The target is a DUF4280 domain-containing protein from Pseudomonadota.

Target sequence: MALHVCAGATLKCSLGLTPSTMVILPLHRMLTNGKPAANIGDHVPLLNILPFGVCQLTRLPCVPATPAPWVVGAPNAIVDNLPLLNDSSILNCMLGGIVEVVRAGQSTELVP

Starting minibinder sequence: GPRDIPEETREEMRAAFRLQIRQLRKAFGDEASSEEIRRLLLAALEYLAKKDPEIYRIAKEILDEVIEEMN

The two are predicted to dock like this:
Amino acid sequence: MALHVCAGATLKCSLGLTPSTMVILPLHRMLTNGKPAANIGDHVPLLNILPFGVCQLTRLPCVPATPAPWVVGAPNAIVDNLPLLNDSSILNCMLGGIVEVVRAGQSTELVP
Amino acid sequence: GPRDIPEETREEMRAAFRLQIRQLRKAFGDEASSEEIRRLLLAALEYLAKKDPEIYRIAKEILDEVIEEMN
Repeated sequence: MALHVCAGATLKCSLGLTPSTMVILPLHRMLTNGKPAANIGDHVPLLNILPFGVCQLTRLPCVPATPAPWVVGAPNAIVDNLPLLNDSSILNCMLGGIVEVVRAGQSTELVP
Repeated sequence: GPRDIPEETREEMRAAFRLQIRQLRKAFGDEASSEEIRRLLLAALEYLAKKDPEIYRIAKEILDEVIEEMN
């Protein structure tokens, strides 16, 4: 069982100097504790995935290179027709960084 | 009317845009103009334009309101 991820989650990138906050627009989306629930499609650079400060590889401000969906650890729950994220899900940056969930954005709802 | 978004949802969208704008200014510096930030967020919203053009129009309207508010 893992915490499901919602808007306001704290993310980190293995190449980024600072964490960032995940954003999900509340359109056609199930809410958990008043916050939109995340799914694997919530990987859009600068919309969902915000800069992680300075990138240690480029030494420039982070522009997330996240064209592929999240890799889900427990894909048996669906939000907006896509598998729900849990706090063990990862997102690959094309520059080699790994984006992980530090805080799920809520603490009461668990998913397998 | 049809495709109306409740005010509660509109306020949540405003909160999301405010967070995005703050984080983009933090990352790219105060030199990032409101127009540059608007352009970046509209480009990111293009997925929505193809999926639901009416929702894209509403999101764009709300984004413009938030950018003006934060100037």

All structures and outcomes described here are computed, and none rests on a measured affinity.

In terms of predicted binding, Gln20Phe is a large step backward from the running best, here the starting design. Gln20, in the binder's first helix, lies against the target's Val23 and Leu50 and hydrogen bonds to the backbone of its Leu47. Phenylalanine cannot make that bond, and its rigid ring may be too bulky for the site. No reliable complex is predicted.

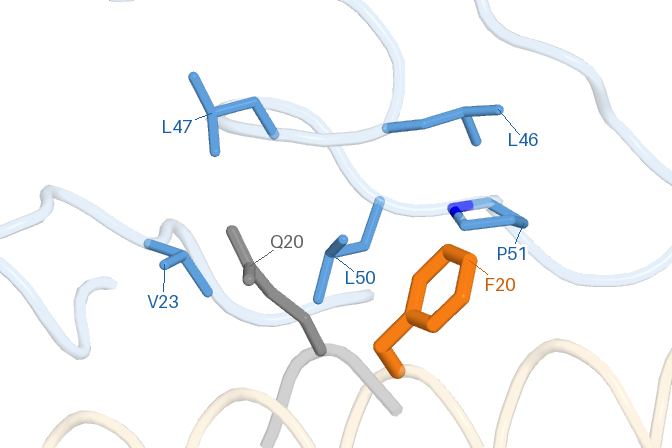
Gln20Phe near the target's Val23, Leu47 and Leu50, with the old side chain gray, the new one orange and target residues blue. In every panel, a dashed line is a polar contact in that particular model; the text follows the consensus of the predictions, so the two can differ.

With Leu19Gln/Gln20Arg, predicted binding goes down sharply, and the binder again finds no convincing placement. Leu19 normally covers the target's Thr21 and Val23. Making it polar while adding a charge next door probably suits this largely nonpolar surface poorly, although the two effects cannot be separated.

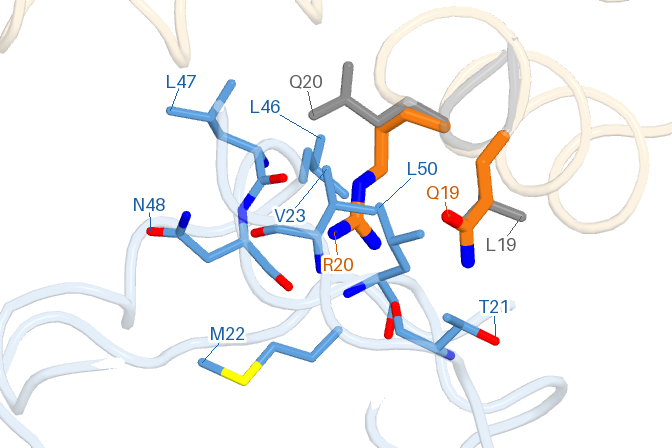
Leu19Gln/Gln20Arg, laid onto the earlier pose, near the target's Thr21, Val23 and Leu50.

Once Phe17His/Phe28Met is made, the modelled interaction is undermined. In the first helix, Phe17 rests on the target's Leu25, and Phe28 on its Pro61 and Val63. Histidine only grazes that leucine, methionine holds no persistent contact, and the binder's Asp52 loses its hydrogen bond to the target's His28. The broad hydrophobic rings seem the better match.

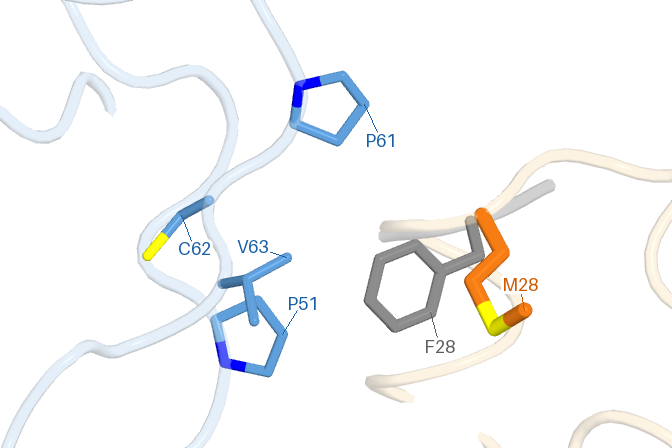
Phe28Met beside the target's Pro51, Pro61 and Val63.

The Phe17Asn/Leu40Tyr variant is predicted to be a much weaker binder than the running best, with no dependable pose. Asparagine offers little nonpolar surface to the target's Leu25. Tyrosine may crowd the second helix, where Leu40 only brushes the target's Leu46. Either could be responsible.

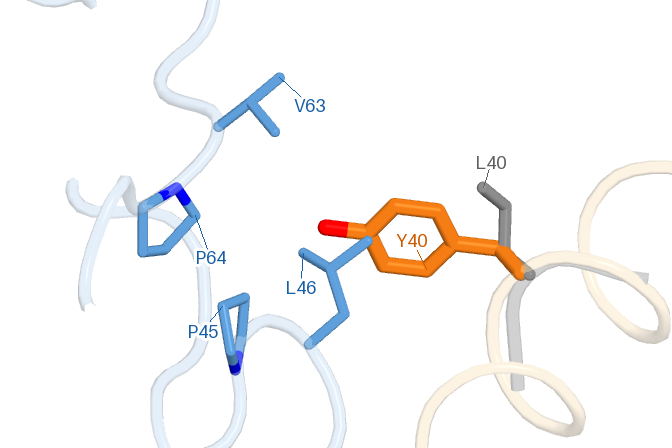
Leu40Tyr, laid onto the earlier pose, near the target's Pro45, Leu46 and Val63.

Glu31Ile is worth a look, because it improves predicted binding. Neither side chain at this binder loop position makes lasting contact with the target, though nearby Phe28 now also reaches the target's Pro51. The effect may be indirect, and the contacts do not establish its cause. This variant becomes the running best.

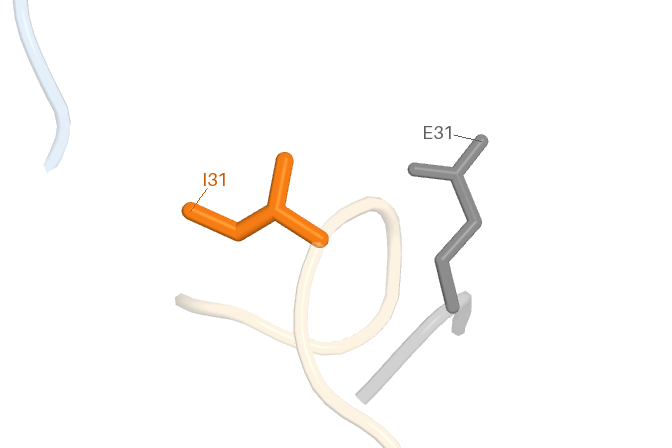
Glu31Ile, with the old binder laid onto the new pose and no target residue close enough to draw.

For predicted binding, Leu45Ile/Leu48Ile is neither a gain nor a loss. In the second helix, position 45 gives up the target's Leu47 and merely skims its Leu25, while position 48 keeps the target's Leu27 and takes over its Leu47. Hydrophobic coverage appears to be redistributed, and new contacts elsewhere bring no net benefit. The mutations are not kept.

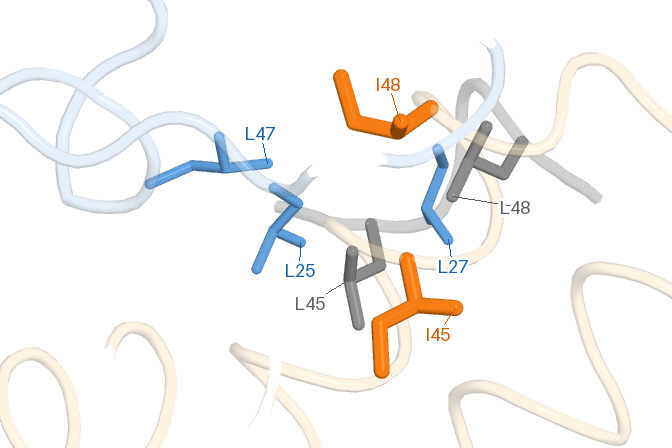
Leu45Ile/Leu48Ile with the target's Leu25, Leu27 and Leu47.

With Phe17Tyr, predicted binding stays about where it was. Tyrosine lies on the target's Leu25 as phenylalanine does, suggesting that the ring does the work and the hydroxyl is simply tolerated. The running best retains Phe17.

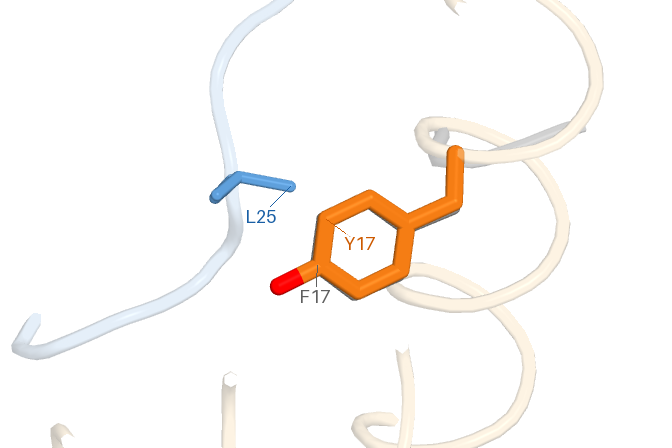
Phe17Tyr beside the target's Leu25.

Once Leu24Glu/Ala27Met is made, the modelled interaction is severely undermined, and no credible pose remains. In the binder's first helix, Leu24 sits against the target's Leu46 and Pro51, and Ala27 against the same proline. Burying a carboxylate there should be costly, and methionine may not fit where alanine does.

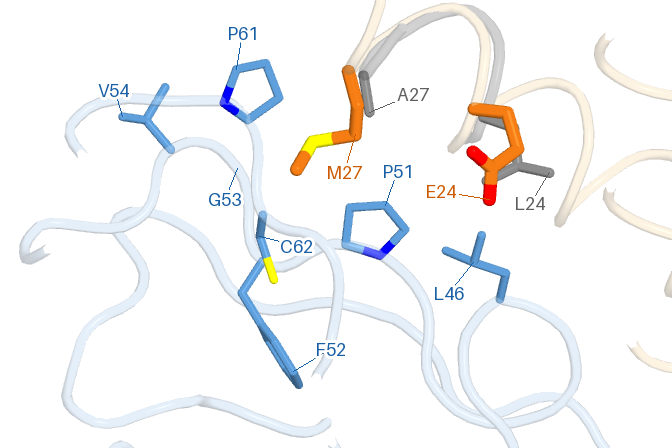
Leu24Glu/Ala27Met, laid onto the earlier pose, near the target's Leu46, Pro51 and Pro61.

The Glu12His/Phe28Met variant is expected to bind far more weakly than the running best, and cannot be placed with confidence. Glu12, in the first helix, normally meets the target's Pro26, while Phe28 spans its Pro51, Pro61 and Val63. Both variants carrying Met28 fare poorly, which casts suspicion on losing the ring without isolating it.

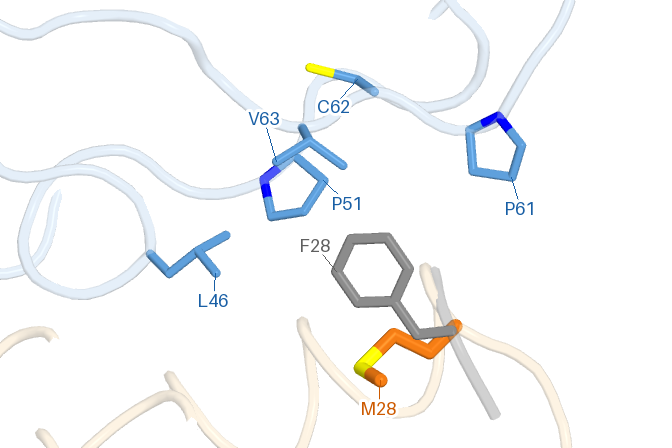
Phe28Met with the target's Leu46, Pro51, Pro61 and Val63.

Phe17Ala/Leu40Ile merits attention, because it greatly impairs predicted binding. Isoleucine preserves the contact that Leu40 makes with the target's Leu46 in the running best, but alanine no longer holds the target's Leu25. The missing ring is the likelier cause, and contacts gained elsewhere do not compensate.

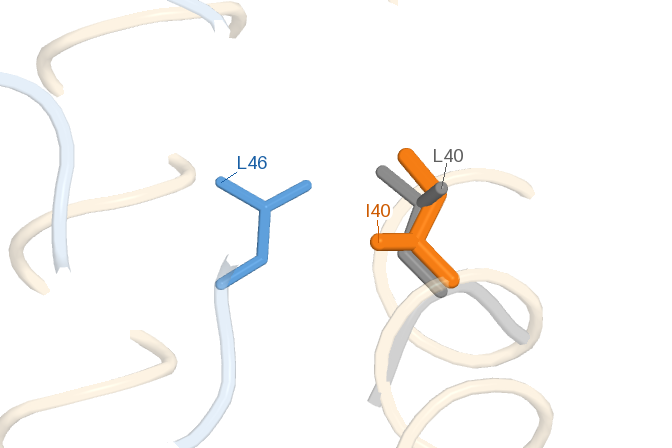
Leu40Ile beside the target's Leu46.

In terms of predicted binding, Phe28Lys/Tyr47Pro is a large step backward, leaving no trustworthy complex. Lysine brings a charge to the nonpolar patch that Phe28 covers. Proline removes the ring that lies on the target's Leu47 and, lacking a backbone amide hydrogen, may also distort the binder's second helix.

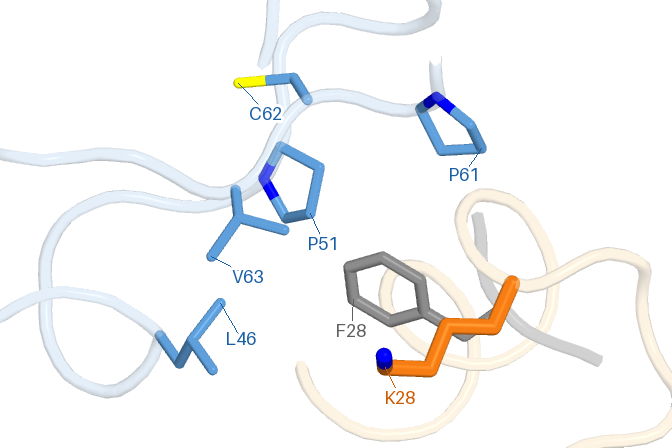
Phe28Lys near the target's Pro51, Pro61 and Val63.

With Lys51Glu, predicted binding is essentially unchanged. Lys51, in the second helix, forms a salt bridge with the target's Asp80 in the starting design but has no stable partner in the running best. Glutamate only brushes the target's His28. Tolerance of the reversed charge suggests that the bridge matters little, and the mutation is not kept.

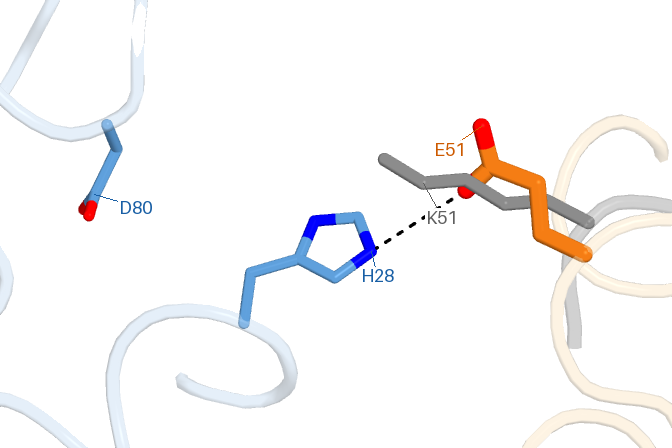
Lys51Glu with the target's His28 and Asp80.

Once Ala27Gln is made, the modelled interaction is weakened. Glutamine keeps alanine's contact with the target's Pro51, reaches its Pro61, and hydrogen bonds to the backbone of its Gly53 and Cys62. However, the binder's Phe28 loses that same Pro61, and its Leu40 loses the target's Leu46. The longer side chain apparently displaces packing worth more than its new bonds.

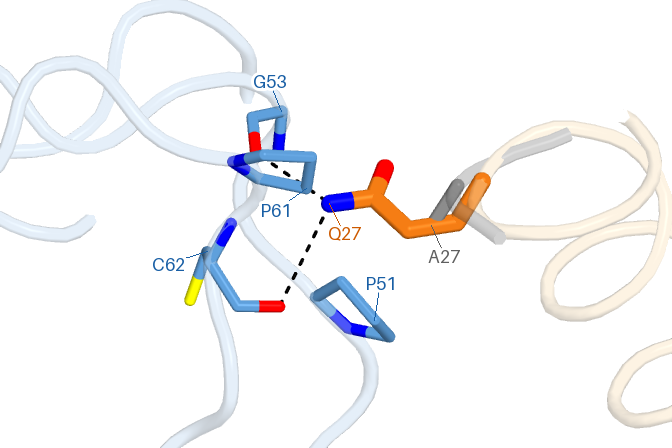
Ala27Gln among the target's Pro51, Gly53, Pro61 and Cys62.

The Leu19Gly/Leu24Ser variant is predicted to be a much weaker binder, with no well-defined placement. It strips away the leucines covering the target's Thr21 and Val23 at one site, and its Leu46 and Pro51 at the other. Both replacements are small and less favorable to a helix, so packing and fold may suffer together.

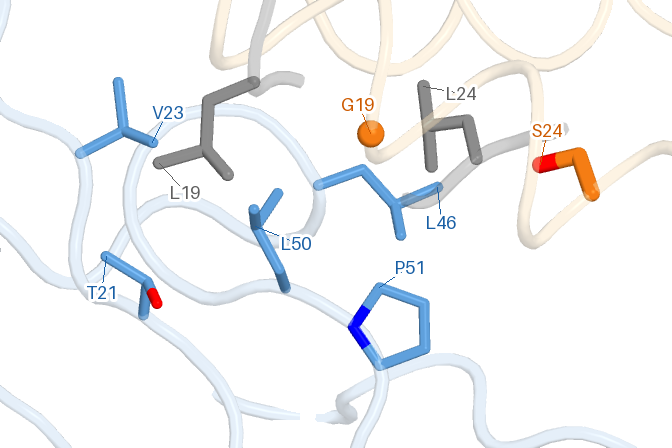
Leu19Gly/Leu24Ser near the target's Thr21, Val23, Leu46 and Pro51.

Glu8Lys/Phe17Tyr is worth examining, because it sharply impairs predicted binding and yields no reliable pose. Since Phe17Tyr alone is neutral, the loss points to Glu8Lys or to the combination. Glu8, early in the first helix, only grazes the target's Leu31, so the contacts do not explain an effect this large.

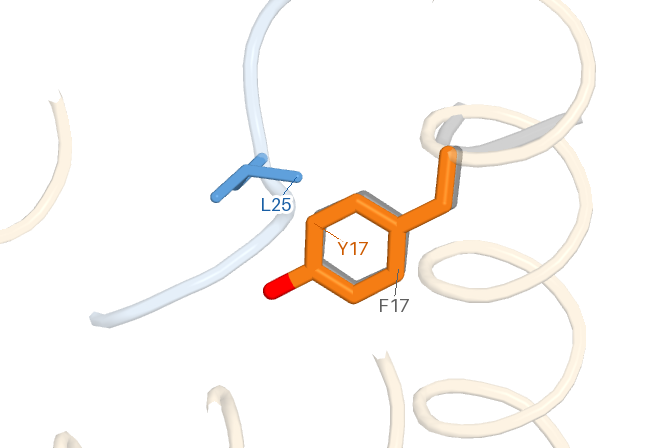
Phe17Tyr beside the target's Leu25.

For predicted binding, Met13Gly is a large step backward, and the pose becomes uncertain. Met13 extends from the first helix onto the target's Pro26 and Leu27. Glycine removes that hydrophobic cover and probably loosens the helix as well.

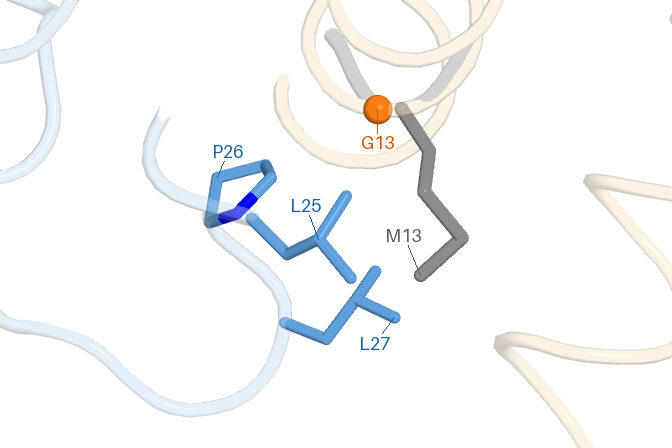
Met13Gly near the target's Leu25, Pro26 and Leu27.

With Glu12Asp/Gln20Ile, predicted binding goes up. The shorter Asp12 retains only a slight touch on the target's Pro26. Ile20 gives up glutamine's backbone hydrogen bond but nestles against the target's Val23, Leu47 and Leu50, where Gln20 in the running best packs only on the valine. A compact aliphatic side chain plausibly fits where phenylalanine does not, although this pair cannot assign the credit. Both mutations enter the running best.

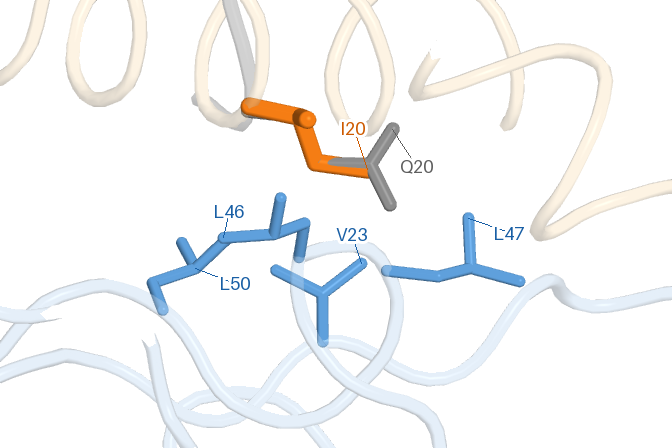
Gln20Ile among the target's Val23, Leu46, Leu47 and Leu50.

Once Leu19Ile/Leu40Met is made, the modelled interaction is preserved at about the level of the running best. Ile19 keeps the target's Val23 but loses its Thr21, while Met40 meets the target's Leu46 as leucine does. Both sites seem to accept these hydrophobic exchanges, and the pair is not carried forward.

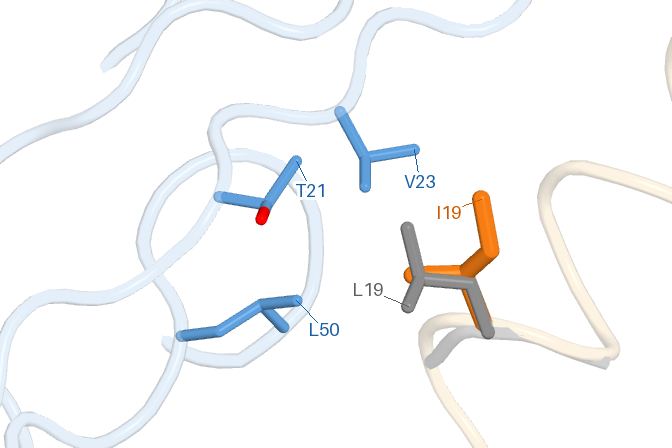
Leu19Ile with the target's Thr21, Val23 and Leu50.

The Asp12Ile/Leu40Met variant is predicted to be a stronger binder than the running best. Where aspartate hardly reaches the target's Pro26, isoleucine packs on both its Pro26 and Pro36, offering a nonpolar surface to their rings. Met40 maintains contact with the target's Leu46. As Leu40Met brings no gain alongside Leu19Ile, Ile12 is the likelier source, though it is not tested alone. Both mutations are kept.

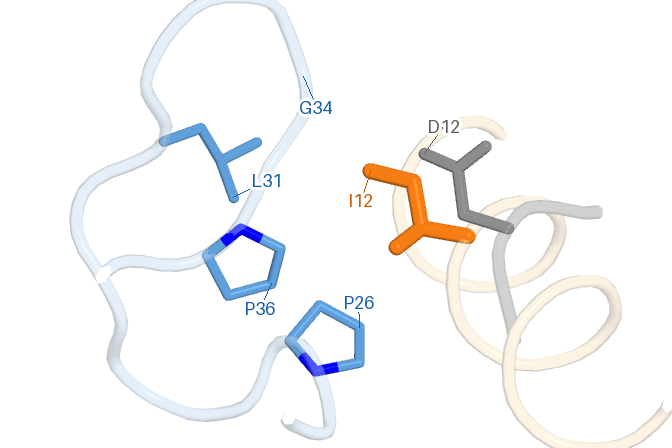
Asp12Ile near the target's Pro26, Leu31 and Pro36.

The best design overall therefore differs from the start by Glu12Ile/Gln20Ile/Glu31Ile/Leu40Met. It has a confidently modelled interface and is predicted to bind far better than the starting design.

Final sequence: GPRDIPEETREIMRAAFRLIIRQLRKAFGDIASSEEIRRMLLAALEYLAKKDPEIYRIAKEILDEVIEEMN

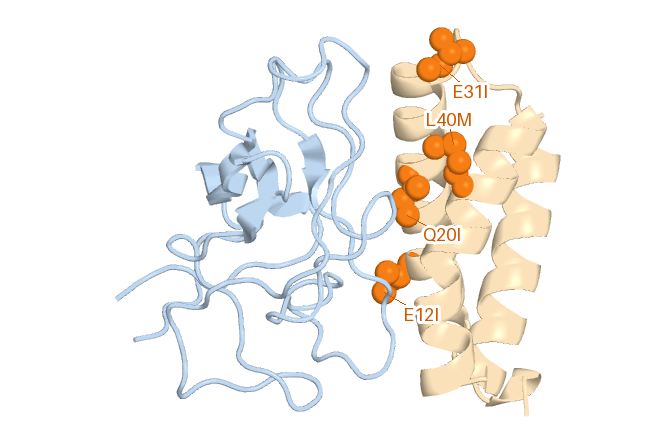
The final complex, with the target pale blue, the binder pale orange and side chains that differ from the start as orange spheres.

The predictions favor a binder that covers the target's leucine- and proline-rich loops with well-fitted nonpolar side chains. The first helix carries most of the interface: Ile12 and Met13 at the target's Pro26, an aromatic ring at position 17 over its Leu25, Leu19 or isoleucine at its Val23, and Ile20 among its Val23, Leu47 and Leu50. Farther along, the binder's Leu24, a small Ala27 and an aromatic Phe28 surround the target's Pro51. The second helix adds leucine or methionine at position 40 against the target's Leu46, and hydrophobic residues at 45, 47 and 48 over its Val44, Leu47 and Leu27. Isoleucine is also favored at binder loop position 31, for reasons that remain unclear.

The predictions disfavor a bulky ring at binder position 20, a long side chain at 27 and glycine at 13. Evidence from paired mutations also argues against losing the rings at 17 and 28, small or polar residues at 19 and 24, proline in the second helix, and lysine at 8. The peripheral salt bridge appears dispensable, and new hydrogen bonds are not favored when they come at the cost of hydrophobic packing.